Fitting a nanobody to an acidic site on a tRNA synthetase RNA-binding protein

Carboxylates are costly to bury, because they give up water and need polar partners in return. This site on a tRNA synthetase RNA-binding protein posed that problem: a helix and its neighbouring loops carried acidic side chains interspersed with valines and leucines, so a binder had to accommodate charged and greasy surface together.

The target sequence was: MTRRESSRATGQPPSQGSGAEETVEIREGTIRLGQLLKLASLVEDGVEAAELIRHGLVKVNGEIEERRGRQLGVGDSVEVNGQRVRLVPQS

The starting nanobody was: QLQLVESGGGLVQAGGSLRLSCTASGSAKGMGWFRQGPGKEREFVAYIFISSGRTYYADSVKGRFTISRDNAKNTLYLQMNSLKSEDTAVYYCAALPDDADPGDYVWGKGTRVTVSS

Predicted starting complex, target first:
């Protein structure tokens, strides 16, 4: 049965206004890095995501990631411009 | 077609400052600065996304360089402070046209910055 993921389609910004680290809820499984950046409101669109990744401006778990398709899951952290989000289970 | 004209390069002593300008003839979704030092590959310096205003910097220039834009003049700036000899390069303005794929920049002809010790 096909189901729609309305929260994923519209994006869920980080839940709290800390400037250092915030969380993003994801469903079971993984999410691609480019999609995570959009979901977390760290970028406005896929073009911005691709540009940041190409220039080594995105870190995953503390290390520069240059693959837009890098798969991320619960427990992973992503950092852009000093702003970090951690992926957590949807409650 | 979108055209970019840089200016503001020159000779400056280490620890000094310069401000580069880049005037664009049309719109873009992002603009930035790249540089190519002697015998080196062109490298990313700084970028601004026009709609969001978000700015991004290479680690080597973070805290020393500031990218900004004057919408009324359609002009991009790079304020370069605390210059080091390693910053010696030809600096290129780049713009990503509204309909372009990522990385498909239009480039200016460059402006030379020389930092002497």
């Amino acid at each position: 049965m096909t189901r729609r993921e309305s929260s994923r389609a519209t994006g869920q910004p980080p839940s709290q206004g800390s400037g250092a680290e915030e969380t993003v809820e994801i469903r079971e499984g993984t999410i691609r890095l480019g999609q995570l950046l959009k979901l977390a409101s760290l970028v406005e669109d896929g073009v911005e995501a691709a540009e940041l990744i190409r220039h080594g401006l995105v870190k995953v778990n503390g290390e520069i990631e240059e693959r837009r398709g890098r798969q991320l899951g619960v427990g992973d952290s992503v950092e852009v411009n000093g702003q970090r989000v951690r992926l957590v289970p949807q409650s | 077609q979108l055209q970019l004209v840089e200016s503001g390069g020159g000779l400056v002593q280490a620890g000094g400052s310069l401000r580069l300008s880049c005037t664009a003839s049309g719109s873009a979704k992002g603009m930035g600065w790249f540089r190519q030092g002697p015998g080196k590959e062109r490298e990313f310096v700084a970028y601004i996304f026009i709609s969001s205003g978000r700015t991004y910097y290479a680690d080597s220039v973070k805290g020393r360089f500031t990218i900004s834009r004057d919408n009324a003049k359609n002009t991009l700036y790079l304020q370069m402070n605390s210059l080091k000899s390693e910053d010696t390069a030809v600096y290129y303005c780049a713009a990503l046209p509204d309909d372009a794929d990522p990385g498909d920049y239009v480039w200016g002809k460059g402006t030379r910055v020389t930092v002497s010790s």

Residues are numbered sequentially along each chain, without an antibody numbering scheme. All structures and binding outcomes here were predicted by computation, and none was measured. Each mutant was built on the best design so far, the incumbent, and compared with it; its swaps were carried forward only where stated.

S51R, in the binder's second recognition loop (CDR2), left predicted binding about the same. Serine had only grazed target E44, whereas arginine formed a salt bridge with it. An exposed ion pair may barely repay the cost of shedding water and fixing a long side chain.

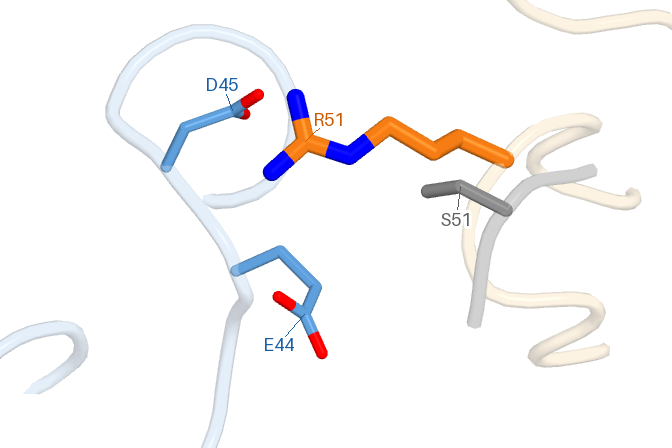
S51R beside target E44 and D45, with the old side chain gray, the new one orange and target residues blue. The close-ups each come from a single predicted structure, whose polar contacts are dashed; the text follows the consensus of the predictions, so the two can differ.

R54K, Y56H and Y105I together were predicted to impair binding severely. Binder R54 had paired with target E48 and hydrogen-bonded to the target's S41 backbone. Y56 had bonded to target E48 while resting against L52, L57 and N81, and Y105, in CDR3, had bonded to target E51 and H55. The mutant could not be placed reliably, so its contacts were unknown, and no single swap could be blamed.

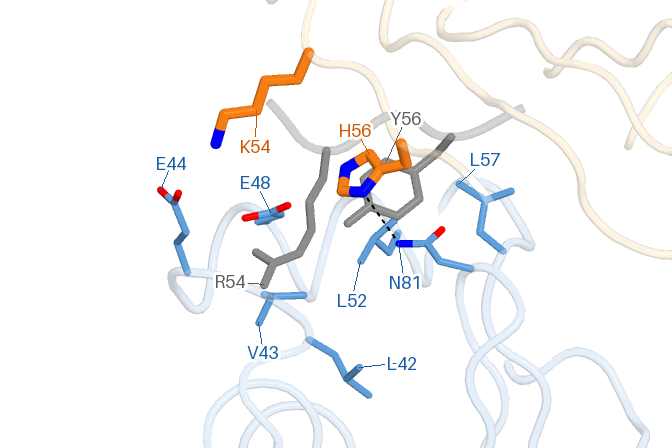
Y56H and R54K among target residues including E48, L52, L57 and N81.

With P102I in CDR3, the modelled interaction got weaker. Isoleucine kept proline's contact with target A50 and added V47, but binder L96 came away from target E51. Proline's ring restricts the backbone, so it may have held the loop in a useful shape.

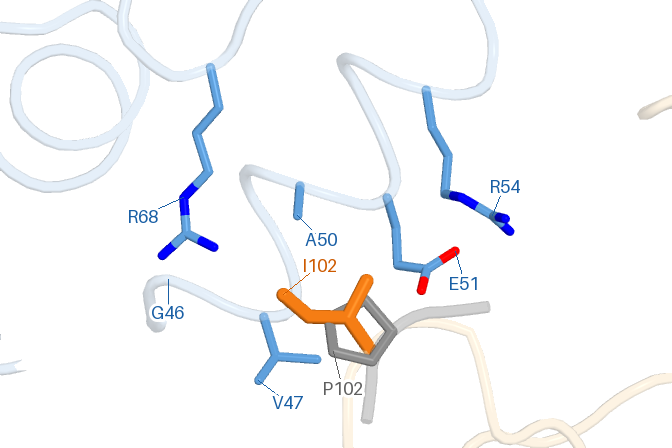
P102I near target V47, A50 and E51.

G30S, in CDR1, was predicted to improve binding, and this mutant became the incumbent. Neither residue touched the target consistently, but binder Y47 now lay against target E51 and hydrogen-bonded to it. Replacing flexible glycine may have helped indirectly by steadying the loop.

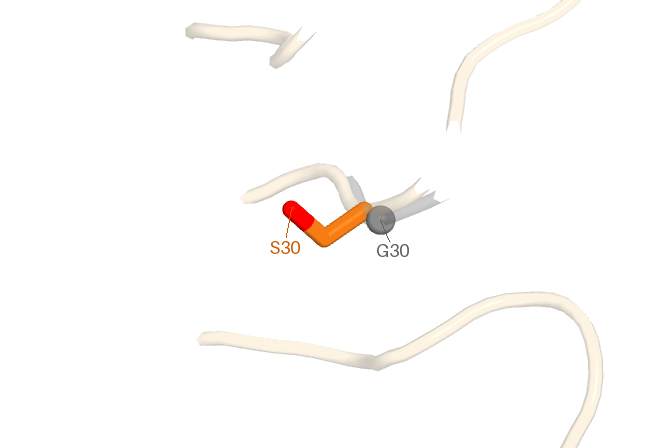
G30S, with no target residue near enough to draw.

L96Y made the modelled interaction much weaker. This CDR3 leucine had rested against target E51, and with tyrosine no dependable binding arrangement emerged. The larger, rigid ring probably did not fit the space beside the helix.

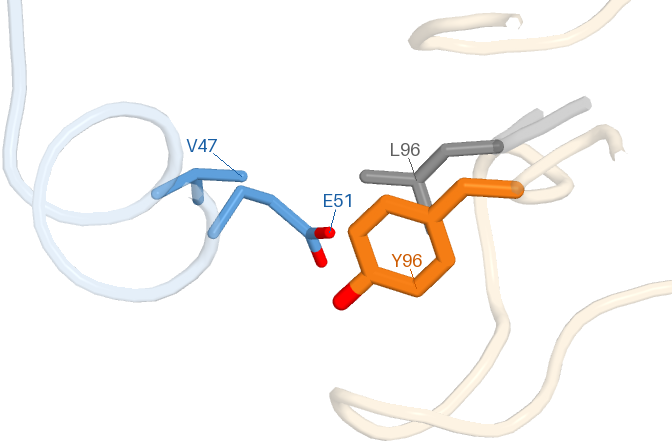
L96Y with target V47 and E51.

Combining R54H, Y56R and Y105H made little difference to predicted binding, although the nanobody sat differently. Binder position 54 traded its salt bridge to target E48 for a hydrogen bond to E51. R56 took over that bridge and bonded to target N81 and the L42 backbone, while H105 lost the tyrosine's hydrogen bonds and only brushed target H55. The new polar contacts may have offset the losses.

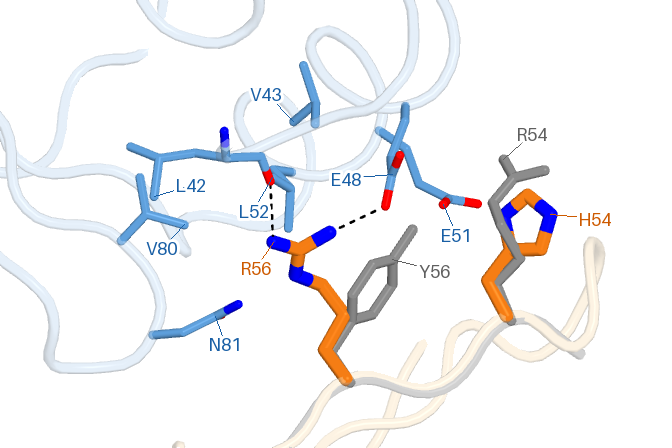
Y56R and R54H near target L42, E48, E51 and N81, with the old binder overlaid on the new pose.

F49L, in CDR2, was predicted to impair binding. Phenylalanine had spanned target E48 and E51, a helical turn apart, but leucine reached only E48. Binder Y47 also lost its hydrogen bond to target E51, and a new salt bridge between binder D59 and target K59 apparently did not compensate. A broad ring probably covered the glutamates' hydrocarbon stems better.

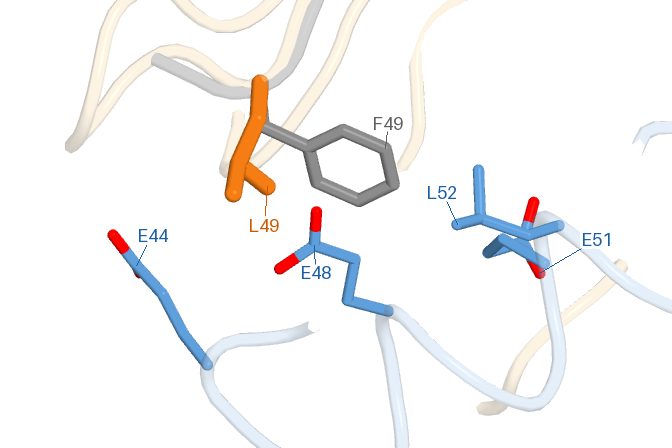
F49L with target E44, E48, E51 and L52.

The modelled interaction got stronger with Y47N, at the edge of CDR2, and the swap was kept. Asparagine gave up tyrosine's hydrogen bond and packing with target E51 and found no lasting partner. Elsewhere, binder K29 gained a salt bridge to target D45 and packed against V47. Removing the ring may have let CDR1 settle closer.

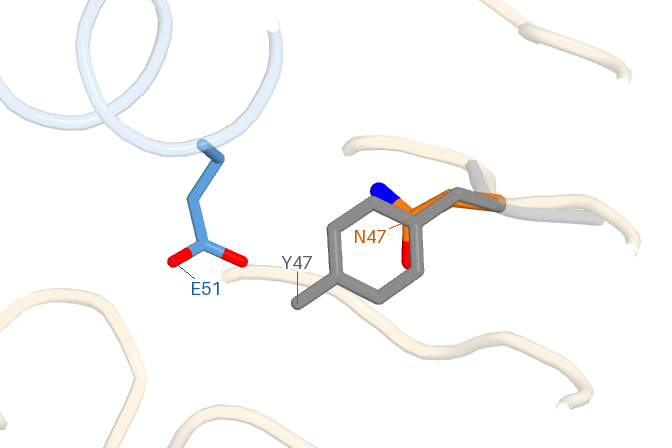
Y47N beside target E51.

A28T and M31L in CDR1, with I50L in CDR2, were predicted to improve binding, and all three entered the incumbent. None of these positions held a steady target contact before or after, and binder Y105 lost its packing against target H55. The contacts did not explain the gain, which belonged to the group as a whole.

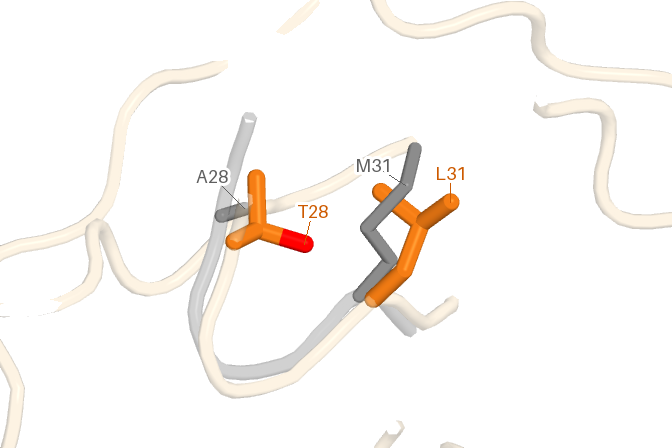
A28T and M31L, with no target residue close enough to show.

Predicted binding was essentially unchanged by S52R in CDR2. Arginine lay against target E44, as serine had, and added a salt bridge. As at the neighbouring position, pairing with this loop glutamate seemed to earn about what it cost.

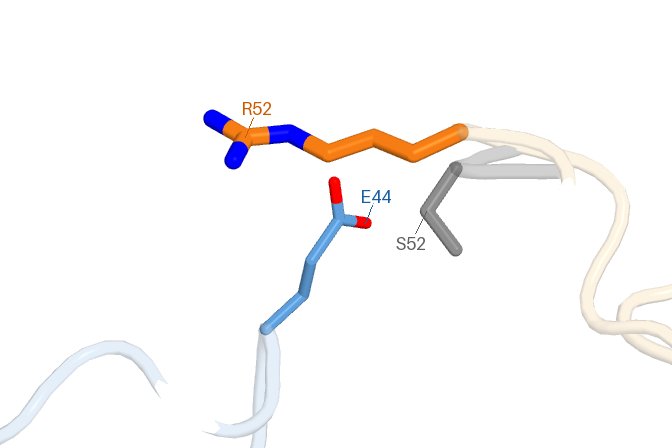
S52R beside target E44.

With S52Y, Y56N and G103K, the modelled interaction became far weaker. Y52 added packing and a hydrogen bond to target E48, but N56 retained only target L52, losing E48, L57 and N81. In CDR3, K103 lost glycine's backbone hydrogen bond to target E51 and merely skimmed the target's R54. The binder's own R54 gained a salt bridge to target E44 but released the S41 backbone. The losses at 56 and 103 were plausible causes, though neither was tested alone.

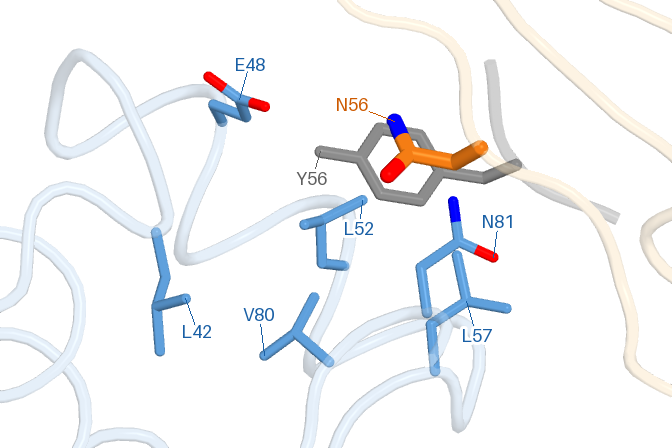
Y56N among target residues including E48, L52, L57 and N81.

S51G had no appreciable effect on the modelled interaction. In this incumbent the serine hydrogen-bonded to target E44, while glycine made no stable contact, suggesting that the bond contributed little.

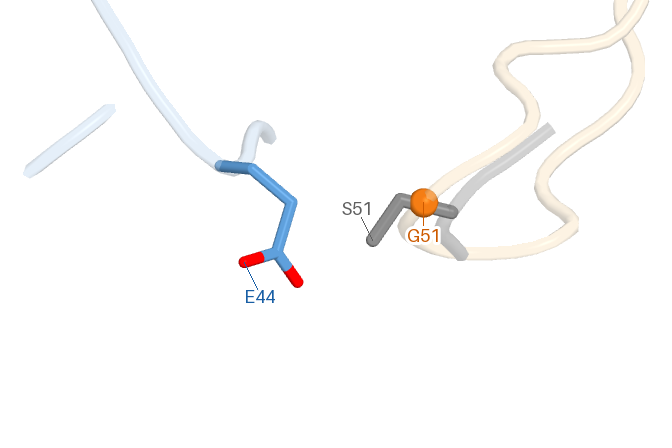
S51G beside target E44.

K29Y, N47Y and S51R were together predicted to impair binding. Y29 replaced lysine's salt bridge to target D45 with a hydrogen bond and packing, and also bonded to the target's E48 backbone. R51 paired with target D45, while the restored Y47 scarcely reached target E51. Losing the lysine or undoing Y47N could have been responsible, but this mutant did not separate the effects.

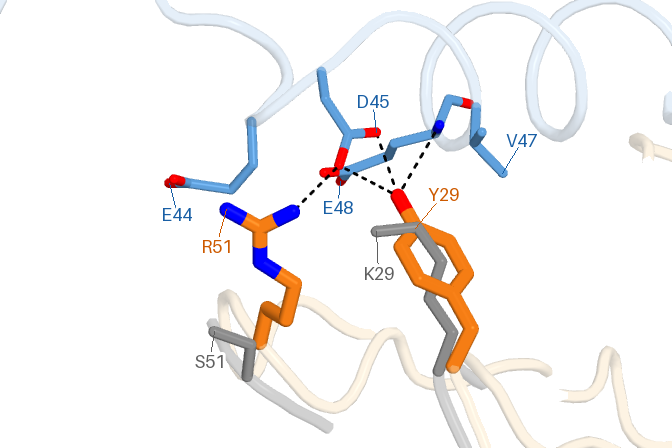
K29Y and S51R with target E44, D45, V47 and E48.

T55L in CDR2, with D98L and A100S in CDR3, left predicted binding roughly level. Binder position 55 kept its hydrogen bond to target N81, which used the binder's backbone and so did not require threonine. Position 98 still had no steady partner, and S100 only grazed target V47.

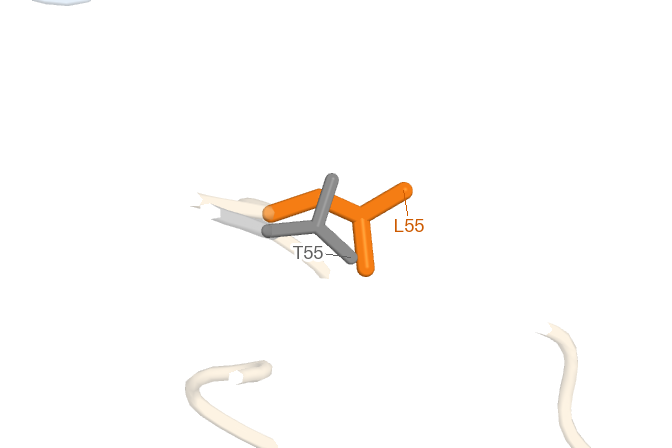
T55L, with no target residue within drawing distance.

K29N weakened the modelled interaction. Lysine had offered its charged tip to target D45 and its hydrocarbon stem to V47. Shorter, neutral asparagine lost the salt bridge and hardly met the valine, suggesting that this CDR1 position benefited from reach and charge together.

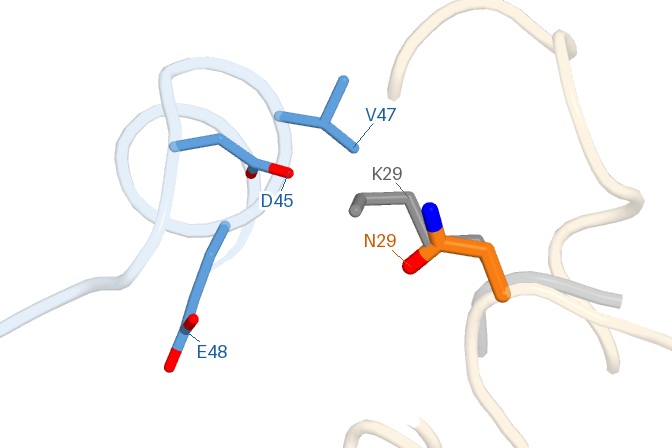
K29N near target D45, V47 and E48.

L96F was predicted to impair binding greatly. Phenylalanine lay against target V47 instead of E51, and binder P102 lost its packing with target V47 and A50. Since tyrosine had also fared badly here, the likely trouble was aromatic bulk displacing CDR3, with or without a hydroxyl.

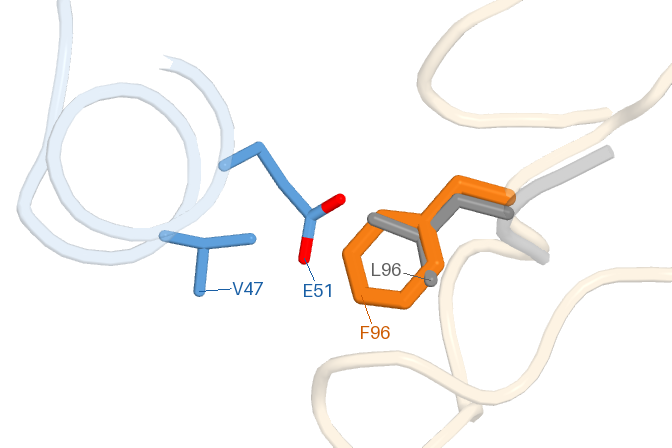
L96F with target V47 and E51.

After R54G in CDR2, the modelled interaction was weaker. Glycine could supply neither arginine's salt bridge to target E48 nor its hydrogen bond to the target's S41 backbone. Binder K29 also lost target D45 and V47, so the arginine may have helped position the nanobody beyond its own loop.

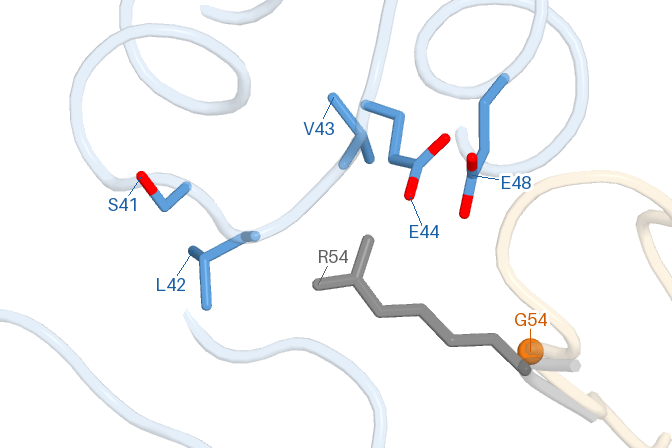
R54G near target S41, V43, E44 and E48.

The best design overall carried A28T, G30S, M31L, Y47N and I50L, and was predicted to bind far better than the start, with a confidently modelled interface. Its sequence was: QLQLVESGGGLVQAGGSLRLSCTASGSTKSLGWFRQGPGKEREFVANIFLSSGRTYYADSVKGRFTISRDNAKNTLYLQMNSLKSEDTAVYYCAALPDDADPGDYVWGKGTRVTVSS

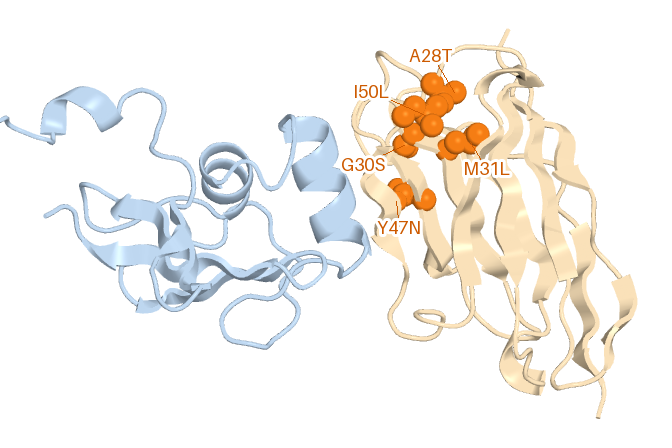
The final complex, with the target pale blue, the binder pale orange and side chains that differ from the start as orange spheres.

The predictions favored a binder that gave the target's acids polar partners while covering the surface between them. That meant long, positive side chains at binder 29 and 54 for target D45 and E48, and phenylalanine at 49 across target E48 and E51. Tyrosine suited binder 56, bonding to target E48 while covering L52 and L57, and binder 105, bonding to target E51 and H55, although another polar set at 54, 56 and 105 did about as well in a different pose. In CDR3, L96 and P102 fitted against the target helix, and the G103 backbone bonded to target E51. Framework F34 and F44 covered target H55 but were never varied.

Away from direct contact, the predictions preferred serine at binder 30, asparagine over tyrosine at 47, and T28, L31 and L50 as a group. They gave no clear reward for extra salt bridges to target E44. The changes they disfavored were aromatic rings at binder 96, leucine at 49, isoleucine at 102, and short, uncharged replacements at 29 or 54.